# Tuning a nanobody against an archaeal Roadblock/LAMTOR2 domain protein

The starting design is a nanobody that sits against a mostly helical face of an archaeal Roadblock/LAMTOR2 domain-containing protein. All structures and binding outcomes here are computed rather than measured.

Target sequence: MWVTIAQQKLRSLMEDVMIGCGRWIEAIIIVSKDGSPMAYSANIDLEPDYVAAATSSIAGVTSSVLELLDSRGFDGIDIRLKEDRYLLLRSYESHYVVALTKPTPQLRFVNLALDACLSSGNEDV

Starting nanobody: QLQLVESGGGLVQAGGSMRLSCAASRNIKNLLMGWHRQAPGKQRELVAKIFSRNTDYADSVKGRFTISRDNTKNTVYLQMNSLKVEDTAVYYCAAIDFATEEEYWGQGTQVTVSS

Co-folded model of the target and the binder:
């Protein structure tokens, strides 16, 4: 299978997220903003195509609501779930990163790790 | 425990360059490393951070400062170019170990930029 520069970058991103906060992550998926799954890692069975499309829809509806409220776009979407779990959506270049946490995560460190992995910056070796 | 020791600070003229070093007492490969600074009478602010191959910078230093690291020497660097008087501060090295959820700080090194 051919591996593009973009696929290598997303694989590295996934590895970094898992190093930083993987102990708190039940599932994580990287999706293109058009709704295609690009990479995922999960402790649960999931259908990547359906999750990716649904993620794109959540982001699109959120943007539409914000426009109707004369607000800027969003930096991220955080949904607090039952059992003190979180669904965390973040923009990353032309993609979304969506993470489902385990119950009662150390959210400060999860957010620090996501921010560290998703920061824009110069590429280095 | 992790020990962090900054070095390389000193006096420099505006427009000049300086490189700070932060030596760590153990492997830094999977740590979030950063530089913060505190000017007299001001709150400490993040200057730059590096995790794996990702870097980020405060807006005030973008394009002038570069963070990098050498995992074989357990050392993080801050290359500061086109220095301004407002860059005068004590610069602190910091580390976050996500596995233990602990935060570590160095003692700081003074950087003074003269006009």
């Amino acid at each position: 299978m051919w591996v593009t520069i973009a696929q290598q970058k997303l694989r590295s991103l996934m590895e970094d997220v898992m190093i930083g906060c993987g102990r708190w992550i039940e599932a994580i998926i990287i999706v293109s903003k058009d709704g295609s799954p690009m990479a995922y890692s999960a402790n649960i069975d999931l259908e990547p195509d359906y999750v990716a499309a649904a993620t794109s829809s959540i982001a699109g509806v959120t943007s539409s609501v914000l426009e109707l409220l004369d607000s800027r776009g969003f930096d991220g979407i955080d949904i607090r779930l039952k059992e003190d779990r979180y669904l965390l959506l973040r923009s990353y270049e032309s993609h979304y990163v969506v993470a489902l946490t385990k119950p009662t995560p150390q959210l400060r460190f999860v957010n620090l790790a996501l921010d560290a992995c998703l920061s824009s910056g110069n590429e280095d070796v | 425990q992790l020990q962090l020791v900054e070095s390389g600070g000193g006096l420099v003229q505006a427009g000049g360059s300086m490189r700070l070093s932060c030596a760590a007492s153990r492997n830094i490969k999977n740590l979030l490393m950063g530089w913060h600074r505190q000017a007299p009478g001001k709150q400490r602010e993040l200057v730059a951070k590096i995790f794996s191959r990702n870097t980020d910078y405060a807006d005030s230093v973008k394009g002038r400062f570069t963070i990098s690291r050498d995992n074989t020497k357990n050392t993080v660097y801050l290359q500061m170019n086109s220095l301004k008087v407002e860059d005068t501060a004590v610069y602190y090295c910091a580390a976050i170990d996500f596995a233990t959820e602990e935060e570590y700080w160095g003692q700081g090194t003074q950087v003074t930029v003269s006009s």

Numbering runs sequentially along each chain, without an antibody scheme. In the binder's CDR3, Phe98 nestles among target Gly20, Phe109, Leu112 and Ala113, while Ile96 leans on target Phe109. Binder Glu101 and Glu103 form salt bridges with target Arg23 and Arg108, respectively.

In CDR2, Phe51 rests against target Asp16, Ala116 and Cys117, Ser52 hydrogen-bonds to that aspartate, and Lys49 pairs with target Asp115. From CDR1, Asn30 and Leu32 touch target Ile19 and Ala116, respectively.

All swaps are in the binder. Each mutant is built on, and compared with, the parent sequence, meaning the best design so far.

## Mutant 1

Consider p.Ser52Arg + p.Ala99Glu. Relative to the parent sequence, predicted affinity is raised. Where serine only hydrogen-bonds to target Asp16, Arg52 forms salt bridges with target Glu15 and Asp16 and lies against Ile19. Position 99 keeps its backbone hydrogen bond to target Arg23.

A long, positive side chain suits this acidic patch, so arginine is the likelier contributor, though neither swap is tested alone. Both carry forward.

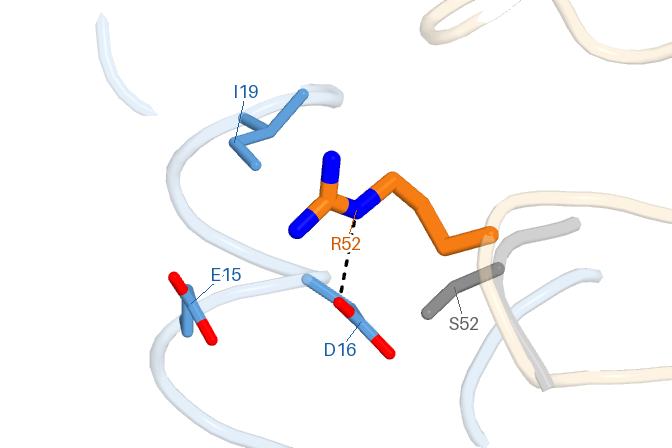
Close-up of p.Ser52Arg, with the old side chain gray, the new one orange, and target Glu15, Asp16 and Ile19 blue. Only one of the repeated predictions is pictured each time, with dashes for its possible hydrogen bonds; only those that persist from model to model count as bonds in the text.

## Mutant 2

Should p.Asp56Ala + p.Phe98His be made, recognition of the target is predicted to deteriorate sharply. The mutant cannot be placed reliably, so only the old contacts offer clues. Alanine cannot reproduce the hydrogen bond from binder Asp56 to target Ser119, and the smaller, more polar histidine probably fits poorly in phenylalanine's greasy site.

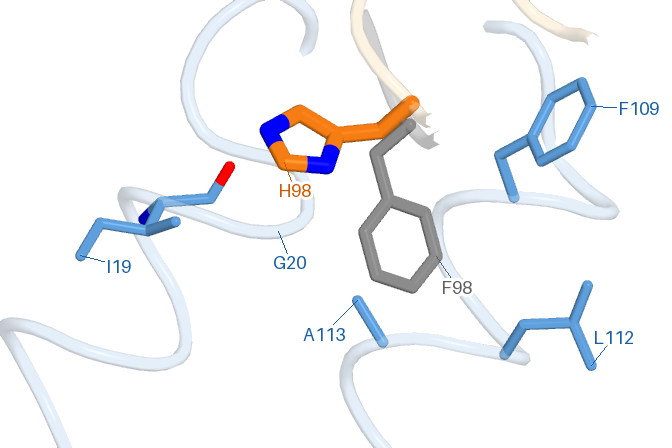
The p.Phe98His swap among target Gly20, Phe109, Leu112 and Ala113.

## Mutant 3

Now, when it comes to p.Leu32Tyr + p.Phe51Ile, modelled binding gets much worse, and no trustworthy arrangement emerges. In the parent sequence both residues touch target Ala116, and Phe51 also covers target Asp16, Gly20 and Cys117. Tyrosine may crowd this spot, or branched isoleucine may be a poor substitute for a flat ring.

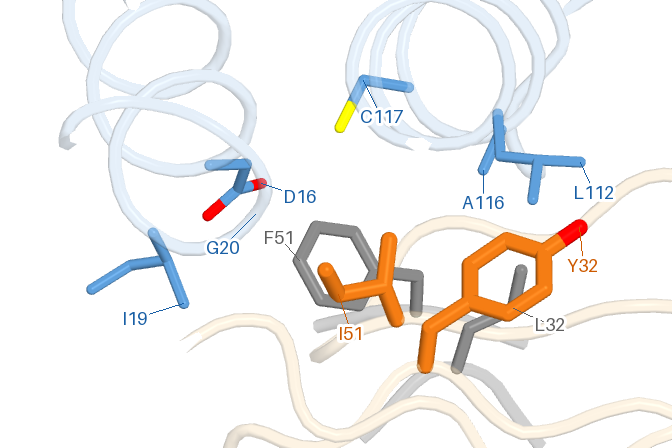
The p.Leu32Tyr + p.Phe51Ile swaps with target Asp16, Gly20, Ala116 and Cys117.

## Mutant 4

The p.Thr55Glu + p.Glu101Gly mutant's engagement with the target is expected to fade severely. Position 55 only skims the target either way. Glu101, however, pairs with target Arg23 and lies along Trp24, Gln106 and Phe109, whereas glycine hardly reaches that surface. Losing this coverage, and perhaps loosening the loop, is the more plausible cause.

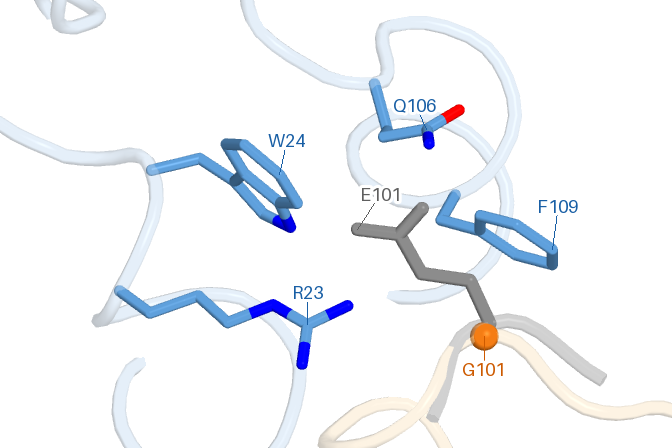
The p.Glu101Gly swap beside target Arg23, Trp24, Gln106 and Phe109.

## Mutant 5

Consider p.Arg53Gly + p.Glu99Ala. Predicted affinity is neither appreciably raised nor lowered. Arg53 hydrogen-bonds to target Ser12 and pairs with target Glu15 and Asp16, while glycine makes no lasting contact. Those interactions look valuable yet seem dispensable, perhaps because binder Arg52 serves the same acidic patch. Ala99 keeps the backbone bond to target Arg23. The parent sequence stays.

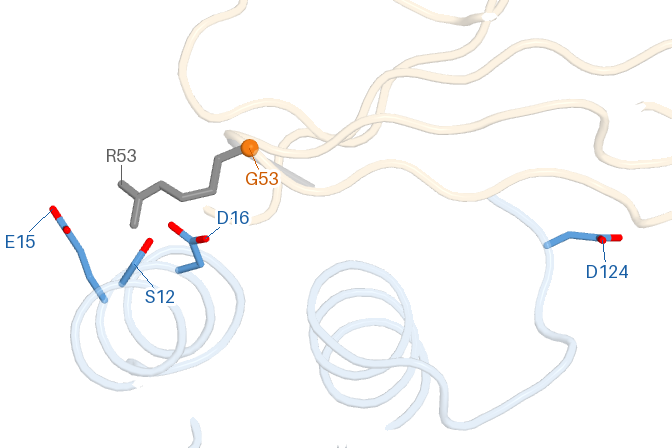
The p.Arg53Gly swap near target Ser12, Glu15 and Asp16.

## Mutant 6

Should p.Phe98Glu + p.Glu99Lys be made, computed recognition will deteriorate greatly. No dependable complex results. Glutamate at 98 would put a charge against target Phe109 and Leu112, where shedding its water is probably costly. Lysine at 99 also brings positive charge near target Arg23, so the blame may be shared.

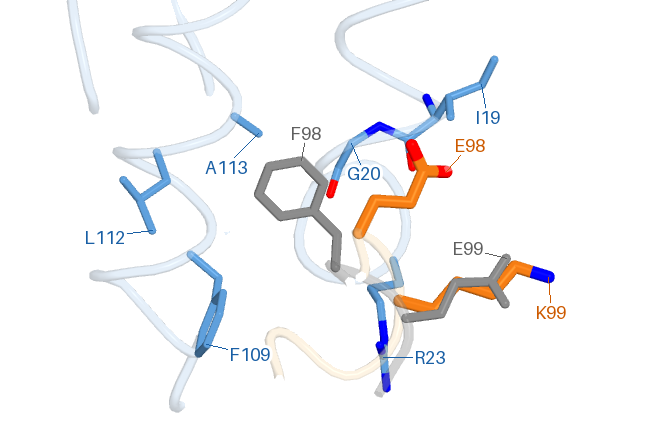
The p.Phe98Glu + p.Glu99Lys mutant laid onto the parent sequence's pose, with target Arg23, Phe109, Leu112 and Ala113.

## Mutant 7

When it comes to p.Lys49Glu + p.Phe51Leu, predicted binding gets far worse. Reversing the charge at 49 removes the salt bridge to target Asp115 and may introduce repulsion. Leu51 keeps target Ala116 and Cys117 and picks up Ala113, but lets go of Asp16 and Gly20. Binder Arg52 and Arg53 also lose target Glu15, suggesting a disturbance across CDR2.

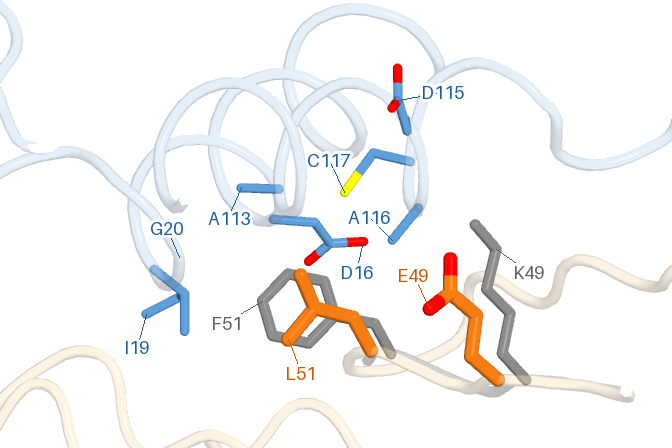
The p.Lys49Glu + p.Phe51Leu swaps with target Asp16, Gly20, Asp115, Ala116 and Cys117.

## Mutant 8

The p.Asn54Pro + p.Glu101Gly mutant's modelled engagement fades drastically, and its placement is uncertain. Asn54 hydrogen-bonds to target Asp16 and touches Cys117; proline cannot donate that bond and restricts the backbone. Glycine at 101 again accompanies a large drop, which makes it a suspect, although again it has company.

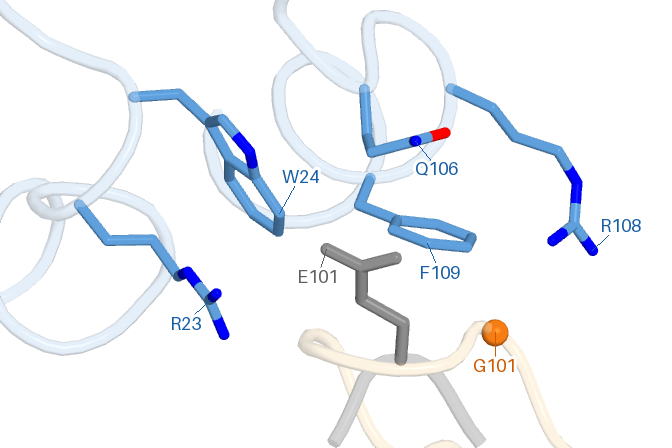
The p.Glu101Gly swap with target Arg23, Trp24, Gln106, Arg108 and Phe109.

## Mutant 9

Consider p.Glu99Tyr + p.Glu101Thr. Computed affinity is essentially level with the parent sequence, which is retained. Tyr99 preserves the backbone bond to target Arg23. Thr101 gives up the salt bridge to that arginine but still lies against target Trp24, Gln106 and Phe109. Set beside the glycine mutants, this suggests that covering the surface matters more than carrying a charge.

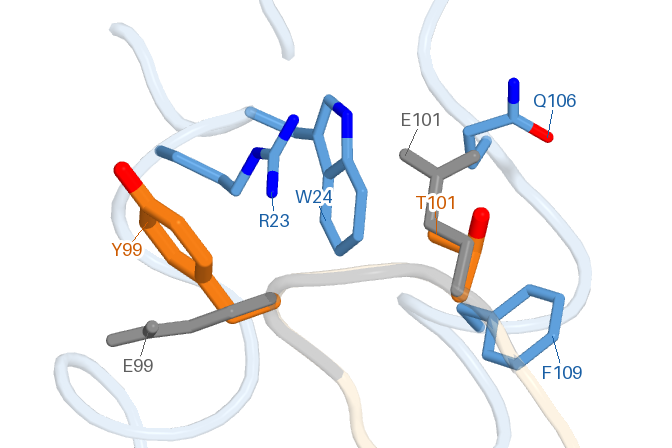
The p.Glu99Tyr + p.Glu101Thr swaps beside target Arg23, Trp24, Gln106 and Phe109.

## Mutant 10

Should p.Arg52Tyr + p.Asn54Arg be made, recognition is expected to deteriorate. Tyr52 still rests on target Asp16 and Ile19 but forms no salt bridges. Arg54 pairs with target Asp16 and touches Leu13 and Cys117, while binder Arg53 loses its packing against target Ser12 and its bridge to Glu15. The gains at 54 apparently fail to cover the neighboring losses.

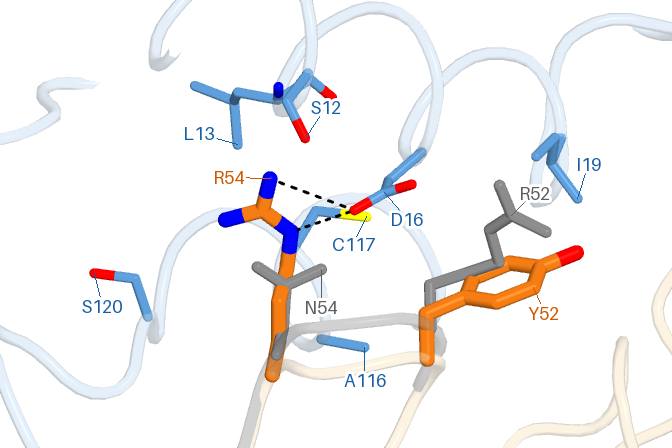
The p.Arg52Tyr + p.Asn54Arg swaps with target Leu13, Asp16, Ile19 and Cys117.

## Mutant 11

Now, with p.Arg53Tyr + p.Asn54Leu, predicted binding gets worse. Tyr53 finds no stable partner in place of arginine's polar contacts. Leu54 touches target Asp16 and Cys117 but cannot hydrogen-bond, and binder Arg52 loses target Glu15. Since mutant 5 tolerates losing Arg53, a purely greasy side chain against the target aspartate may be the greater problem.

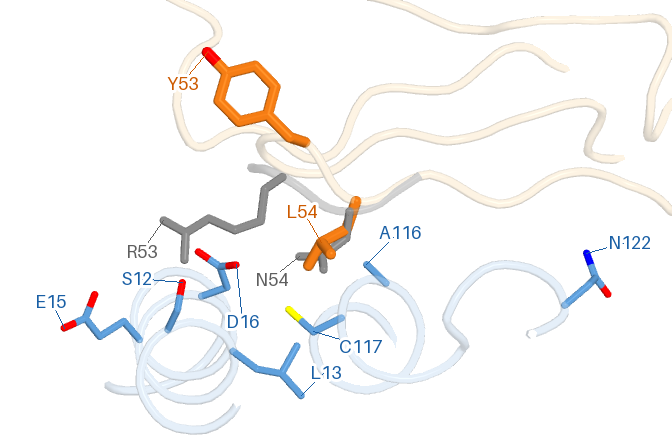
The p.Arg53Tyr + p.Asn54Leu swaps near target Ser12, Glu15, Asp16 and Cys117.

## Mutant 12

The p.Arg53His + p.Thr55Gln mutant's engagement is predicted to remain about steady. His53 keeps a hydrogen bond to target Ser12 without arginine's salt bridges, and Gln55, like threonine, merely brushes the target's tail. Binder Asn54 also loses its bond to target Asp16, so that bond alone seems not to be decisive. Neither swap is kept.

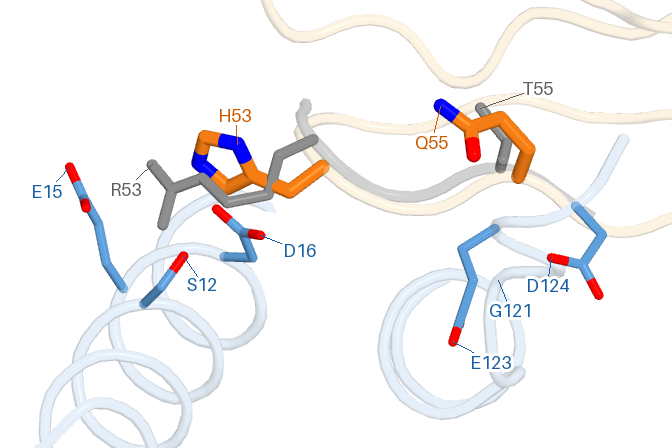
The p.Arg53His + p.Thr55Gln swaps with target Ser12, Glu15, Asp16 and Gly121.

## Mutant 13

Consider p.Asn54Tyr + p.Thr100Glu. Relative to the parent sequence, modelled affinity is raised. Tyr54 keeps the hydrogen bond to target Asp16 and the contact with Cys117, and now also lies against Leu13 and Asp16. Position 100 only grazes target Arg23, before and after.

Elsewhere, binder Leu32 and Ile96 gain target Leu112, and binder Glu101 hydrogen-bonds to target Gln106. In exchange, Phe51 loses target Asp16 and Gly20, and Arg52 loses target Glu15. Tyrosine's ring and hydroxyl plausibly suit this partly greasy, partly acidic site, though Glu100 could help through longer-range attraction. Both swaps join the parent sequence.

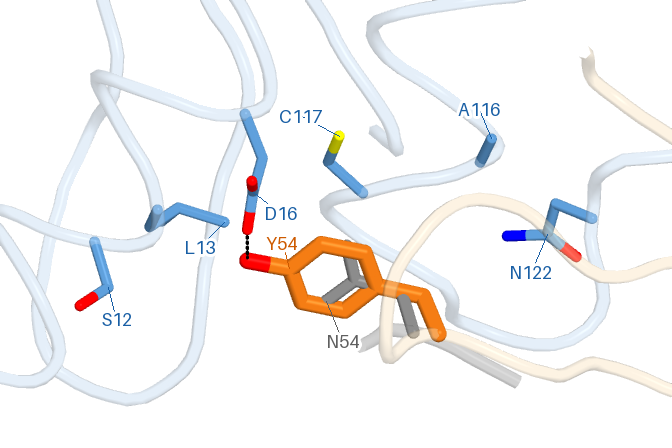
The p.Asn54Tyr swap among target Leu13, Asp16 and Cys117.

## Mutant 14

Should p.Arg53Ser + p.Phe98Tyr be made, predicted recognition will deteriorate steeply. Ser53 drops the salt bridge to target Asp16. Tyr98 keeps phenylalanine's packing partners and hydrogen-bonds to the backbone of target Ala113, but its own backbone bond to target Arg23 is gone.

These contacts do not readily explain so large a fall. Given the earlier tolerance at 53, the added hydroxyl may be awkward to bury in a snug, nonpolar site.

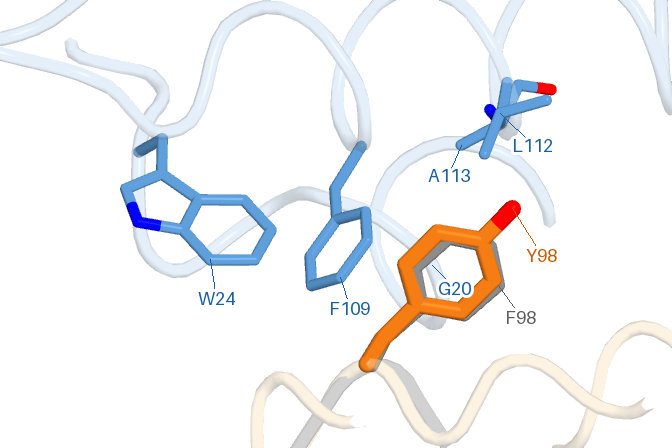
The p.Phe98Tyr swap among target Gly20, Phe109, Leu112 and Ala113.

## Mutant 15

When it comes to p.Tyr54Arg + p.Ile96Val, computed binding stays roughly where it was. Arg54 still touches target Leu13 and Cys117, and engages Asp16 through a salt bridge. Val96 reaches target Phe109 and Leu112, as isoleucine does. Arginine and tyrosine both offer a nonpolar stretch with a polar tip, which may explain the tie. The parent sequence is unchanged.

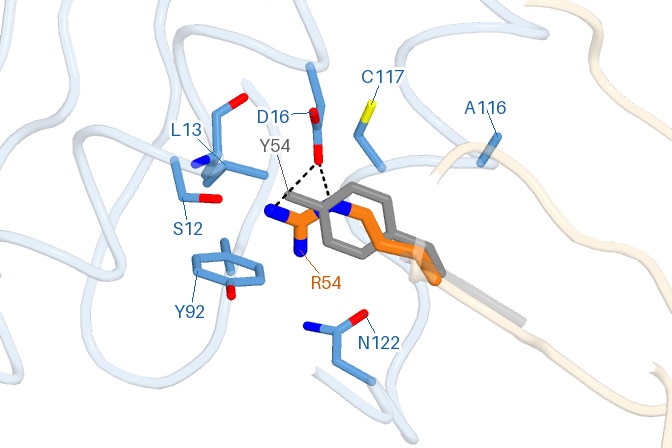
The p.Tyr54Arg swap beside target Leu13, Asp16 and Cys117.

## Mutant 16

The p.Lys29Arg + p.Glu99Ala mutant's modelled engagement remains about steady, and it is not adopted. Neither residue at 29 holds a lasting contact with the target. Position 99 binds target Arg23 through its backbone, which presumably explains why alanine serves as well as glutamate.

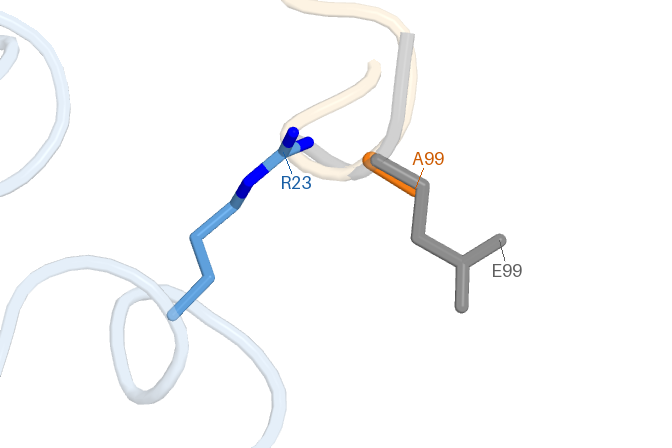
The p.Glu99Ala swap next to target Arg23.

## Mutant 17

Consider p.Arg52Ser + p.Tyr54Gly. Predicted affinity is lowered. Ser52 trades the salt bridge with target Asp16 for a hydrogen bond and no longer reaches Ile19. Gly54 surrenders tyrosine's hold on target Leu13, Asp16 and Cys117. Binder Phe51 and Arg53 regain some packing, apparently too little to replace the larger side chains.

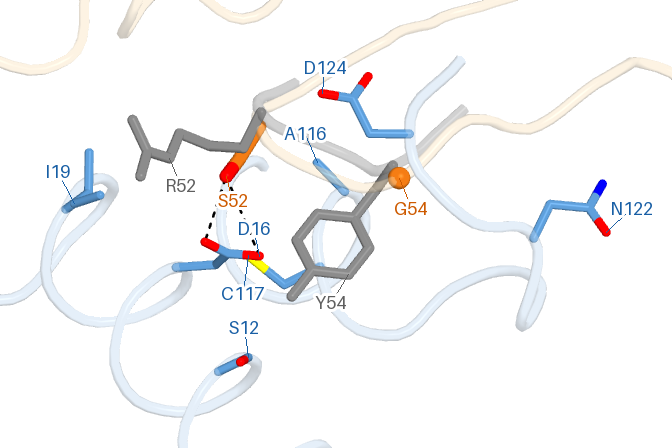
The p.Arg52Ser + p.Tyr54Gly swaps with target Asp16, Ile19 and Cys117.

## Mutant 18

Should p.Lys49Glu + p.Glu101Asn be made, recognition is expected to deteriorate heavily. Asn101 still touches target Gln106 and Phe109 but loses Arg23 and Trp24, and binder Phe98 loses its backbone bond to target Arg23. Lys49 only brushes target Asp115 in this parent sequence, yet glutamate there could still be repelled. Either swap, or both, may be responsible.

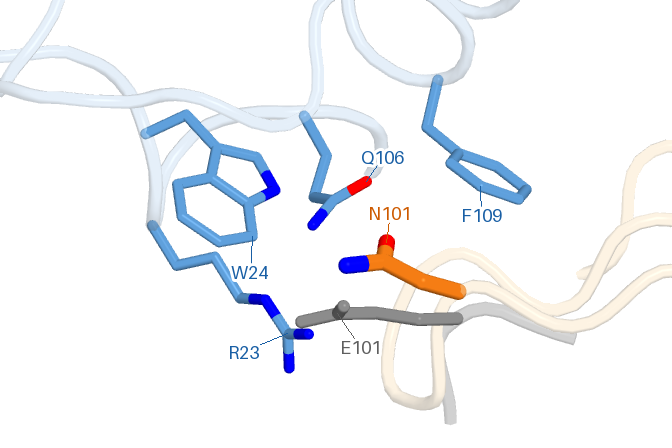
The p.Glu101Asn swap beside target Arg23, Trp24, Gln106 and Phe109.

## The best design and what the target wants

The best design is mutant 13, which carries p.Ser52Arg + p.Asn54Tyr + p.Ala99Glu + p.Thr100Glu relative to the start. Its predicted binding is far better than the starting design's, and its interface is modelled with confidence.

Final nanobody: QLQLVESGGGLVQAGGSMRLSCAASRNIKNLLMGWHRQAPGKQRELVAKIFRRYTDYADSVKGRFTISRDNTKNTVYLQMNSLKVEDTAVYYCAAIDFEEEEEYWGQGTQVTVSS

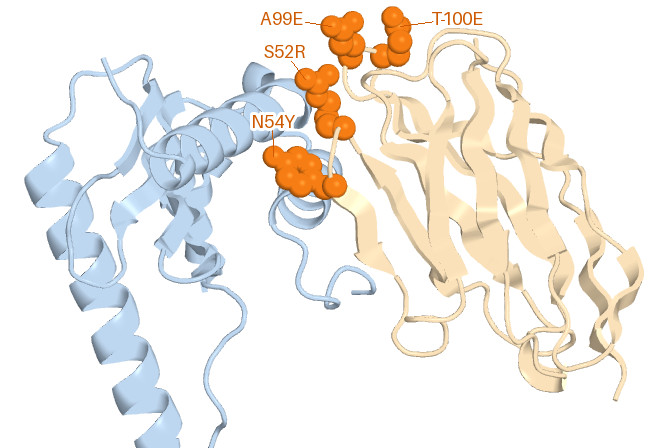
The whole final complex, with the target pale blue, the binder pale orange and the side chains that differ from the start as orange spheres.

Because the swaps come in pairs, preferences at single positions are inferences. In CDR3, the predictions favor phenylalanine at 98 against target Gly20, Phe109, Leu112 and Ala113, supported by isoleucine or valine at 96. Position 101 appears to need a side chain that reaches target Trp24 as well as Gln106 and Phe109, as glutamate and threonine do. Binder Glu103 retains its salt bridge to target Arg108, but its importance is untested.

In CDR2, they favor keeping Lys49 and Phe51, with arginine at 52 facing target Asp16. Position 54 does best with a large, polar-tipped side chain, tyrosine or arginine, that spans target Leu13 and Cys117 while engaging Asp16. Binder positions 29 and 99 look more forgiving, as do 53 and 55 in some combinations.

The predictions argue against a more polar residue at 98, glycine or asparagine at 101, a negative charge at 49, an aliphatic replacement at 51, and shrinking 52 and 54 together.